# Mutating a minibinder against a MaoC family dehydratase

Target, a MaoC family dehydratase from Alphaproteobacteria: MPAVDRAYVGHRFRPVAAVVEPRRLHAFFKAIGETNPAVIDPDESGLVAIPPTYLFCLEMLDADNPFGFVEEIGIGIGDILHADQSFTYHRPVHVGDRLTFQARVSDIFDKKNGQLTFVIQHVAVTDQNGRLAAEIRRTFVIKQEAPLQ

Starting minibinder, 94 residues: MSALDELRRKVRREFPGFDDKTLFVLLSAGAMYLADRELQRSRLPPGKTITIRFFIDDDDNLRLEVSNEERSGEYDVDEDEFLEMARDFFKQLR

Folding the sequences together gives this model.
Amino acid sequence: MPAVDRAYVGHRFRPVAAVVEPRRLHAFFKAIGETNPAVIDPDESGLVAIPPTYLFCLEMLDADNPFGFVEEIGIGIGDILHADQSFTYHRPVHVGDRLTFQARVSDIFDKKNGQLTFVIQHVAVTDQNGRLAAEIRRTFVIKQEAPLQ
Amino acid sequence: MSALDELRRKVRREFPGFDDKTLFVLLSAGAMYLADRELQRSRLPPGKTITIRFFIDDDDNLRLEVSNEERSGEYDVDEDEFLEMARDFFKQLR
Repeated sequence: MPAVDRAYVGHRFRPVAAVVEPRRLHAFFKAIGETNPAVIDPDESGLVAIPPTYLFCLEMLDADNPFGFVEEIGIGIGDILHADQSFTYHRPVHVGDRLTFQARVSDIFDKKNGQLTFVIQHVAVTDQNGRLAAEIRRTFVIKQEAPLQ
Repeated sequence: MSALDELRRKVRREFPGFDDKTLFVLLSAGAMYLADRELQRSRLPPGKTITIRFFIDDDDNLRLEVSNEERSGEYDVDEDEFLEMARDFFKQLR
């Protein structure tokens, strides 16, 4: 299979804008079985905060082409062996926040003598005030066709 | 060949007409839903960084690892529950 082009390190993708809408979030809470009033309906002084992984769903639902970066950088979906995501929060995110997701390729490197290629995507998540609310790191481990000597 | 490949086939049967990219989005969404359910159930202490790994263990079972700076938990992936969560996400796609 074709190698992932290292020139893509630093490549930026089209931003995704999304609003944390209460009905969509409440459907997520229902689906995961969250019933704690302190979480889903805090007292009058609090706002409803998103659960830790909800940023992924929010980004993908409002993207024009979810995971389109794989086509842009030439990753074969069938060659992905492993994917993980890390969510780092700097500020809580609540219902009503308007977020911008700015993704880029932060690194591409090989392991196991070129048998595995790691593609690292970094997503900066800024709120309506331009503040960095969260960061997402996605790691894709991709199987390469050619065995190394 | 793997439990992941079998889950992929089940998701494709449930959501026909999608390409492999959309299938991957649905699989990823299901994992995120399950991870948040496990975070609420596990009572992991608040952390700044939450990491989700979806992997195949030594016994060829689908596993979900959810961790923060201090602790981690590993969970079996119940395929029916996974599919229900992926279905919920699918209903919201444009």

The binder's helix 2 lay across a largely hydrophobic surface that included target F28, F56, F67 and F87. Its strand 1 paired with the target strand around Q85 and F87, while helices 1 and 3 touched the margins of the site.

All structures and binding outcomes here were predicted by a model, not measured. Each variant was made from the parent, the best design up to that point.

## K48M/Q92Y/L93V

Loop residue K48 touched target T88 and paired with the Y89 backbone, while Q92 and L93 in helix 3 rested on target L61. K48M/Q92Y/L93V yielded a binder predicted to grip far less firmly than the parent. M48 lost the pairing and Y92 moved to target A27; either change may have contributed.

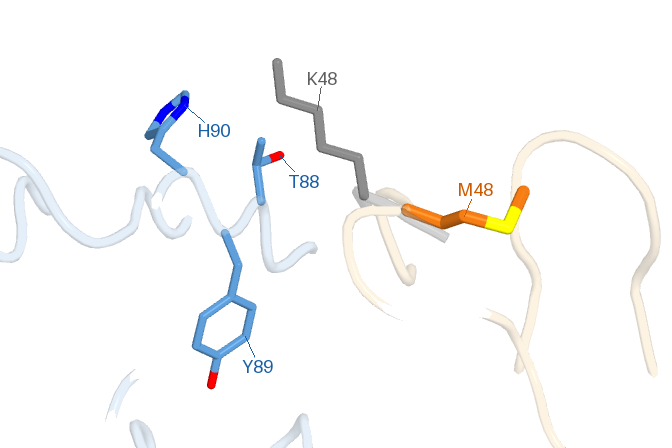
K48M beside target T88, Y89 and H90, with the old side chain gray, the new one orange and target residues blue. Each close-up shows one of several predicted models, with close polar atoms joined by dashes; the description keeps to bonds found in a majority of the models.

## Q40R

Q40 in helix 2 hydrogen-bonded to the target G33 backbone and touched E34. When Q40R was introduced, the modelled complex was about as tight as before. A salt bridge to target E34 replaced the hydrogen bond, apparently an even trade.

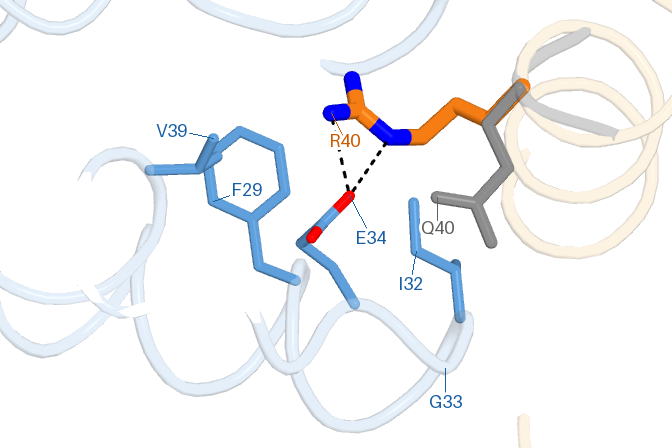
Q40R near target G33 and E34.

## R37W

R37 in helix 2 leaned on target I32. R37W counted as neutral for predicted binding and was not kept. Tryptophan touched the same residue, suggesting that the ring offered little beyond arginine's aliphatic stem.

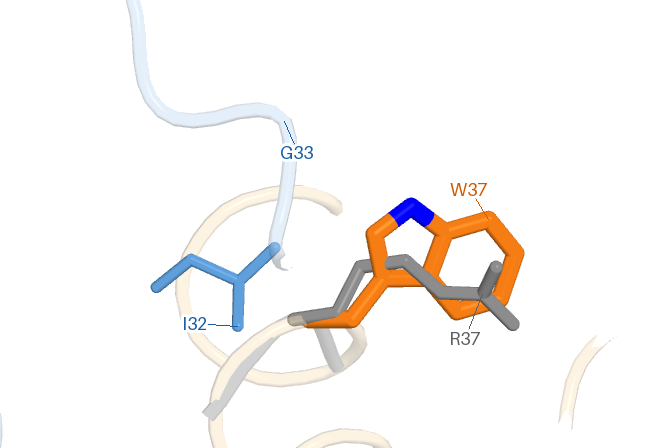
R37W beside target I32 and G33.

## M32F/Y33F/R94K

In helix 2, M32 nestled among target T53, F56 and F87, and Y33 among target F28, A31, I32 and C57; terminal R94 only grazed the target. M32F/Y33F/R94K gave a far weaker predicted grip. F32 kept its neighbours, but F33 lost target A31 and C57, and K94 made no steady contact. The mutations' separate effects remained unresolved.

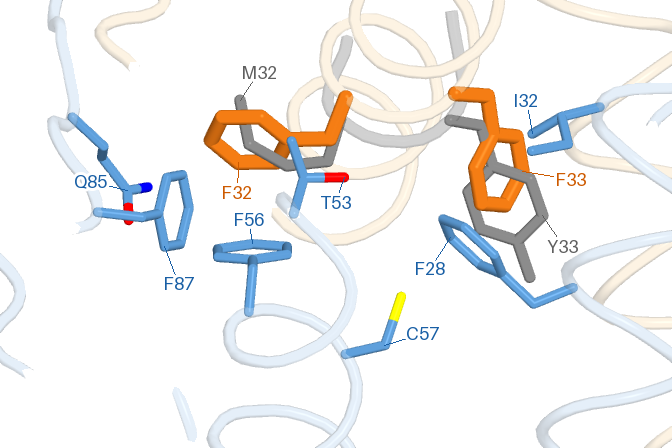
M32F and Y33F among target F28, I32, F56 and F87.

## D36P/Q40R/T51V

D36 in helix 2 hydrogen-bonded to both backbone and side chain of target T53; Q40 and T51 bonded to target G33 and S86, respectively. With D36P/Q40R/T51V, the computed complex was far weaker. The binder shifted and P36 had no lasting contact. Proline probably both removed a polar anchor and strained the helix.

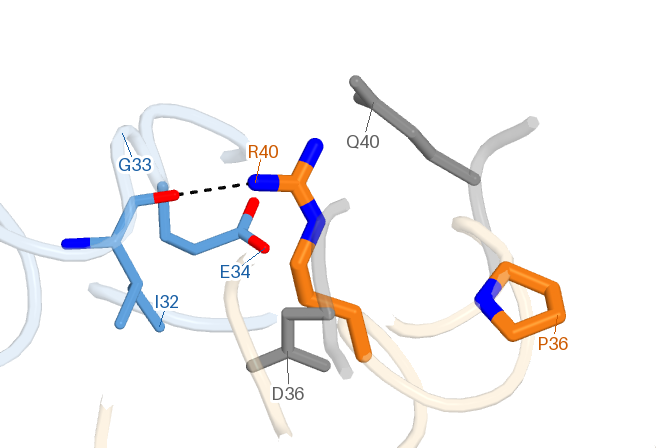
D36P and Q40R near target I32, G33 and E34, with the old binder laid onto the new pose.

## V25F/Y33V/Q92L

V25 in helix 2 touched target M60, P66 and F67, while Y33 reached target C57 and Q92 met target L61. V25F/Y33V/Q92L was a loss for predicted binding. F25 gained target F56 and L61 but lost P66, V33 fell short of target C57, and L92 moved to target A27 and K30. Redistributing bulk may have spoiled the fit.

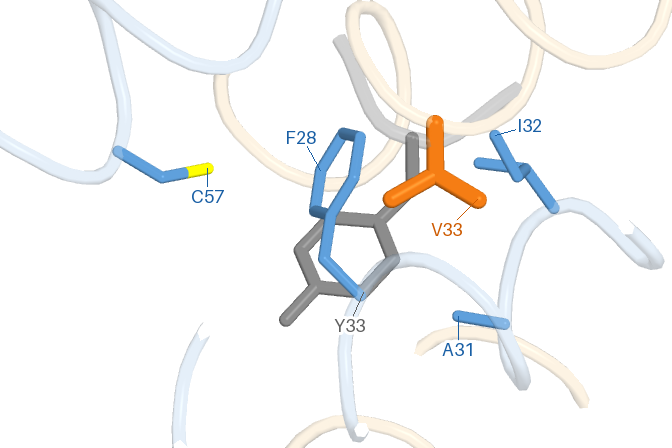
Y33V among target F28, A31, I32 and C57.

## D20W/K21W/L39V

Along helix 2, D20 touched target I77, K21 bonded to target N65 and E71, and L39 met target P52. D20W/K21W/L39V produced a binder expected to hold far less firmly. The pose changed, and of the new residues only W21 stayed in steady contact. Its hydrophobic packing apparently could not offset the losses, which included the salt bridge to target E71.

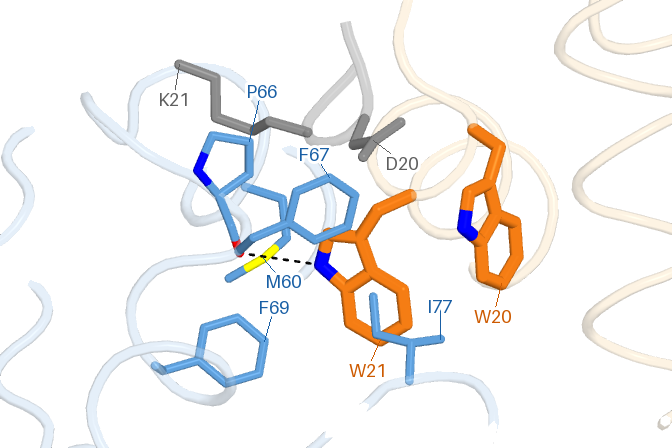
K21W and D20W near target P66, F67 and I77, with the old binder laid onto the new pose.

## M32L/I50E/M85L

M32 lay against target T53, F56 and F87, I50 in strand 1 paired with target F87, and M85 in helix 3 brushed target A31 and I32. When M32L/I50E/M85L was introduced, the predicted complex was far weaker. The binder moved and L32 lost the backbone hydrogen bond to target T53, although E50 stayed paired. Leucine's branching or a charge near hydrophobic surface may have been responsible.

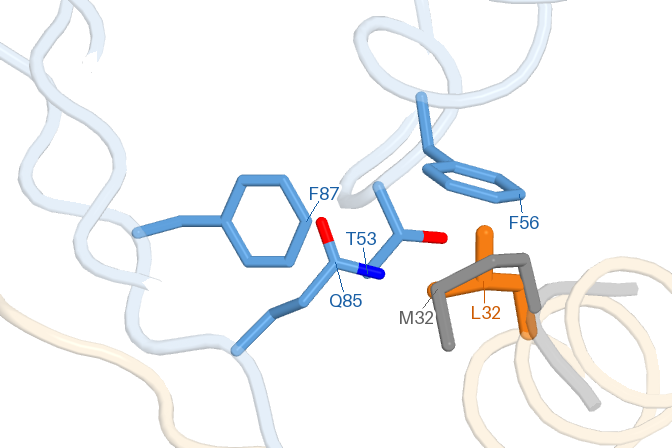
M32L among target T53, F56, Q85 and F87.

## D20T/Y33R/R53A

D20 touched target I77, Y33 covered the patch around target F28, and R53 in strand 1 lay on target H82 and D84. D20T/Y33R/R53A was a large setback for computed binding. In a shifted pose, T20 kept its contact, R33 lost target A31 and C57, and A53 scarcely reached the target. Arginine's charge plausibly suited the nonpolar patch poorly.

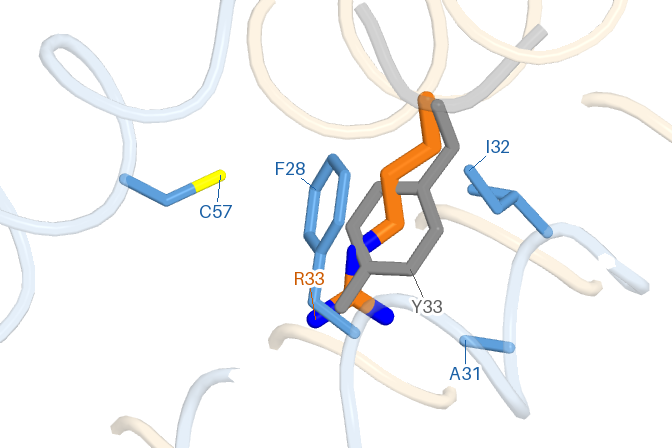
Y33R among target F28, A31, I32 and C57.

## F24L

F24 in helix 2 sat among target F67, I77, I80 and F140. F24L yielded a binder predicted to grip more firmly, and it became the parent. L24 kept all these neighbours but I77, while binder S28 gained a hydrogen bond to target H82 and binder M32 reached target Q85. The smaller side chain probably let the helix settle more snugly.

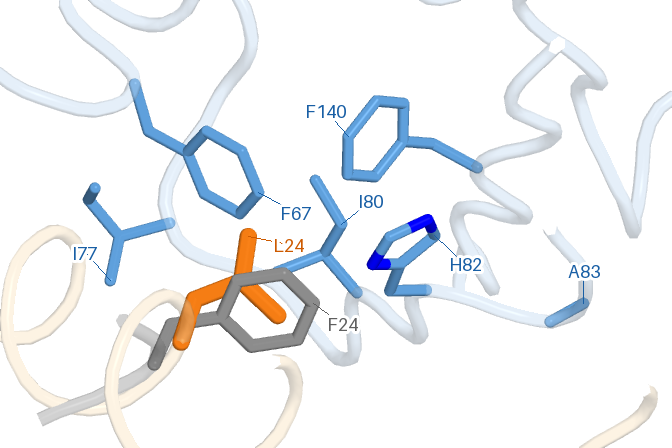
F24L among target F67, I80, H82 and F140.

## L93M

L93, near the end of helix 3, touched target L61. With L93M, the modelled complex was essentially as tight, and the parent stood. Methionine made the same contact, so either hydrophobic chain seemed adequate.

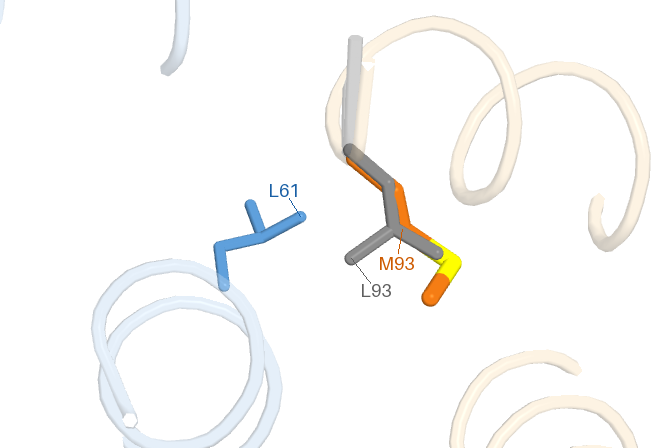
L93M beside target L61.

## R8N/D36K/T49Q

R8 in helix 1 hydrogen-bonded to the target I80 backbone, D36 to target T53, and T49 in strand 1 to target T88. R8N/D36K/T49Q counted as a heavy loss for predicted binding. Q49 kept its bond, but N8 disengaged and K36 turned to target G33 and E34 as the binder shifted. Lysine presumably could not replace aspartate as a hydrogen-bond acceptor.

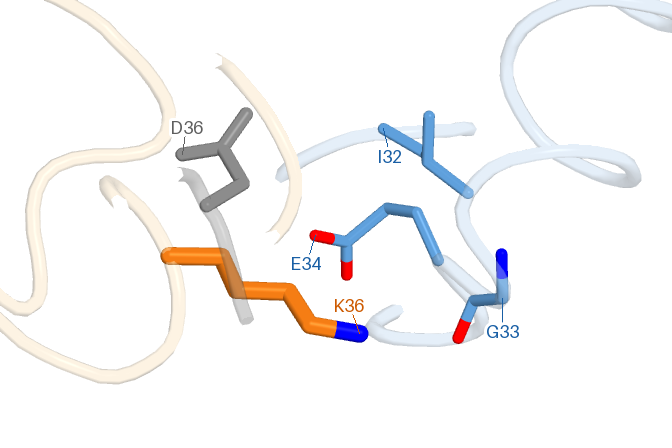
D36K near target I32, G33 and E34, with the old binder laid onto the new pose.

## M32Y

In this parent, M32 contacted target T53, F56, Q85 and F87. M32Y gave a far looser computed grip. Y32 retained only target T53, and the binder was displaced. This single mutation suggested a pocket that accepted flexible methionine much better than a rigid, polar-tipped ring.

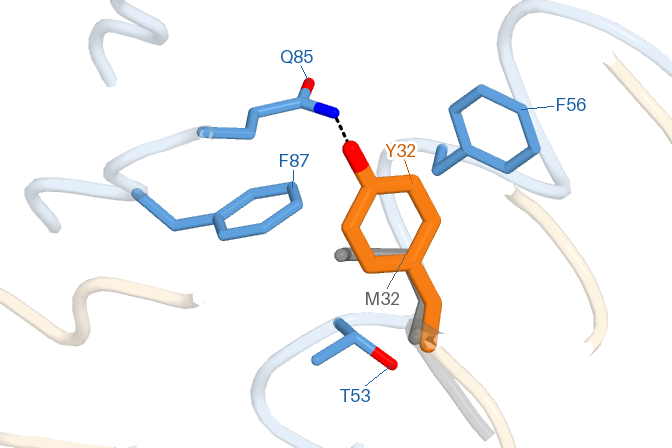
M32Y among target T53, F56, Q85 and F87.

## V25I/D36V/Q92Y

V25 touched target M60, P66 and F67, D36 bonded to target T53, and Q92 met target L61. When V25I/D36V/Q92Y was introduced, the predicted complex was much weaker. In the altered pose, I25 lost target F67, V36 touched only target P52, and Y92 moved to target A27 and K30. Valine's inability to make the side-chain hydrogen bonds was a likely contributor.

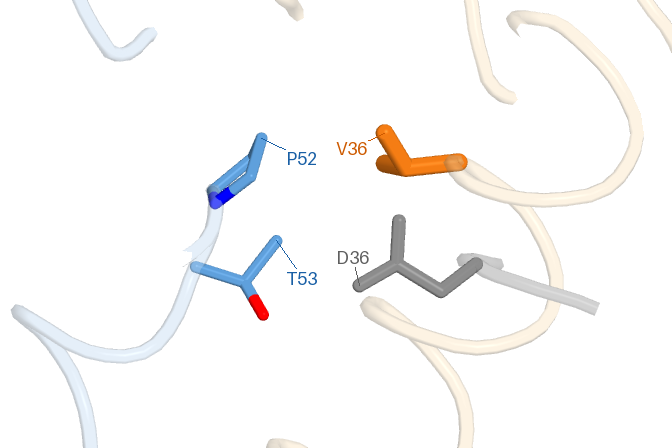
D36V near target P52 and T53, with the old binder laid onto the new pose.

## D36L/F54P/Q92M

D36 held target T53, F54 in strand 1 paired with the target A83 backbone, and Q92 touched target L61. D36L/F54P/Q92M was strongly unfavorable for modelled binding. The binder shifted, L36 met only target P52, and M92 lost contact. P54 no longer paired, perhaps because proline lacks an amide hydrogen and fits strands poorly.

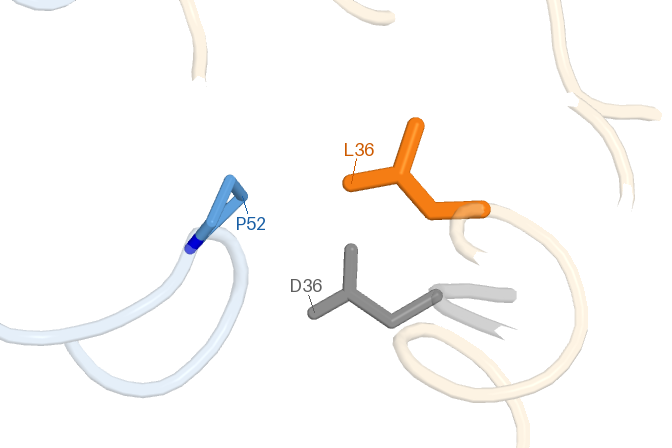
D36L near target P52, with the old binder laid onto the new pose.

## F54Y

F54 extended the strand pairing to target A83. F54Y yielded a binder expected to grip less firmly than the parent. The tyrosine rested on target L81 without that pairing, and binder R8 lost its bond to target I80. The contacts did not explain how one hydroxyl caused this.

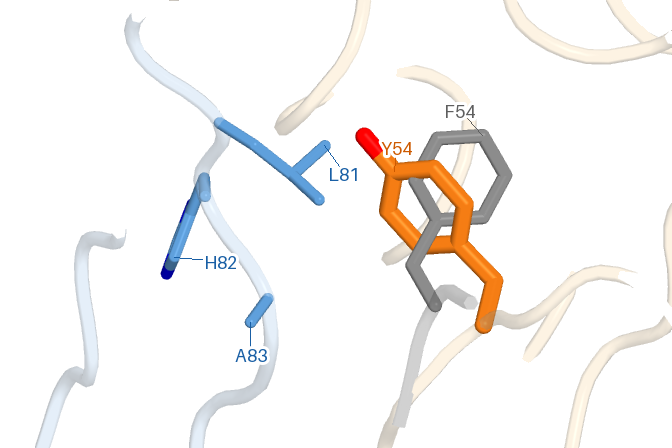
F54Y beside target L81, H82 and A83.

## L4Y/R8L/Q40R

In helix 1, L4 touched target L81 and R8 bonded to the target I80 backbone; Q40 met target G33 and E34. With L4Y/R8L/Q40R, the predicted complex was tighter, and this variant became the parent. Y4 took over the bond to target I80, L8 settled on target I77, and R40 bonded to target G33 while forming a salt bridge with E34. Since Q40R alone had been neutral in an earlier parent, the helix 1 pair may have mattered more, though it was never isolated.

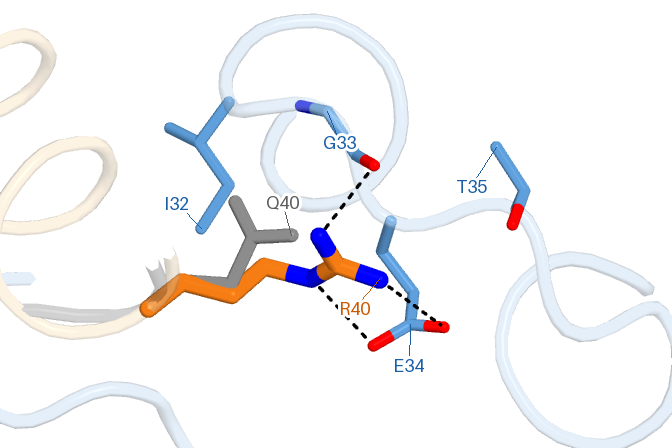
Q40R beside target I32, G33, E34 and T35.

## I50V

I50 paired with target F87 through its backbone. I50V was neutral for predicted binding and was not kept. V50 preserved the pairing and touched target P52, consistent with either β-branched residue suiting the strand.

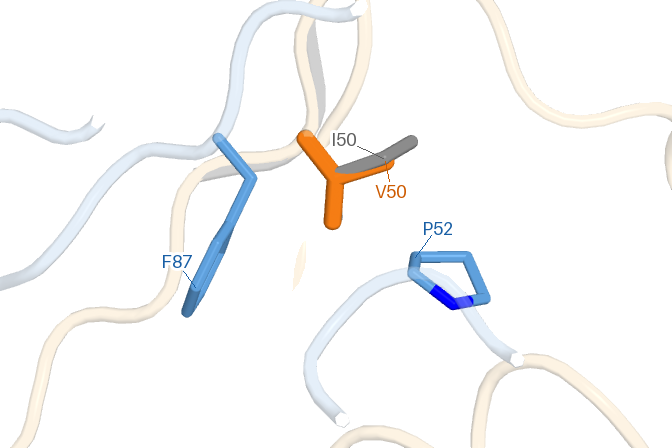
I50V near target P52 and F87.

## The final design and the target's preferences

The best design carried L4Y/R8L/F24L/Q40R and was predicted to bind better than the start.

Final sequence: MSAYDELLRKVRREFPGFDDKTLLVLLSAGAMYLADRELRRSRLPPGKTITIRFFIDDDDNLRLEVSNEERSGEYDVDEDEFLEMARDFFKQLR

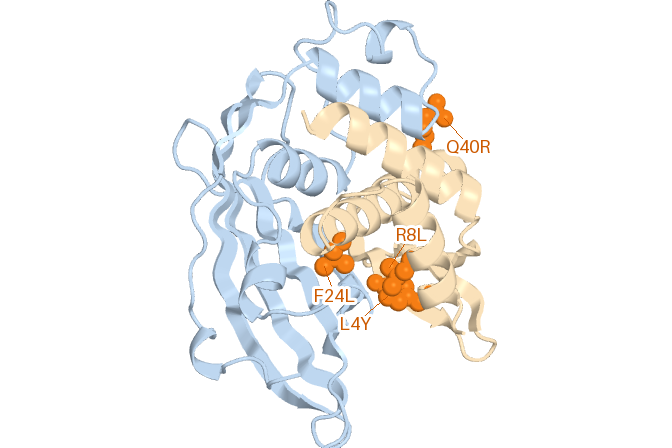
The final complex, with the target pale blue, the binder pale orange and side chains that differ from the start as orange spheres.

The predictions favored an interface carried by binder helix 2: leucine over phenylalanine at 24, flexible methionine at 32, tyrosine at 33 on the patch around target F28, and aspartate at 36 bonding to target T53. Binder K21 and R40 flanked this core with salt bridges, and positions 48 to 54 supplied backbone pairing. In helix 1, the favored combination was a hydrogen-bonding tyrosine at 4 with hydrophobic leucine at 8.

Binder positions 37, 50 and 93 tolerated tryptophan, valine and methionine, respectively. The predictions argued against tyrosine at 32 or 54, against proline in the contacting helix or strand, and against every tested replacement of M32, Y33 or D36, although of these only M32Y and F54Y were examined alone.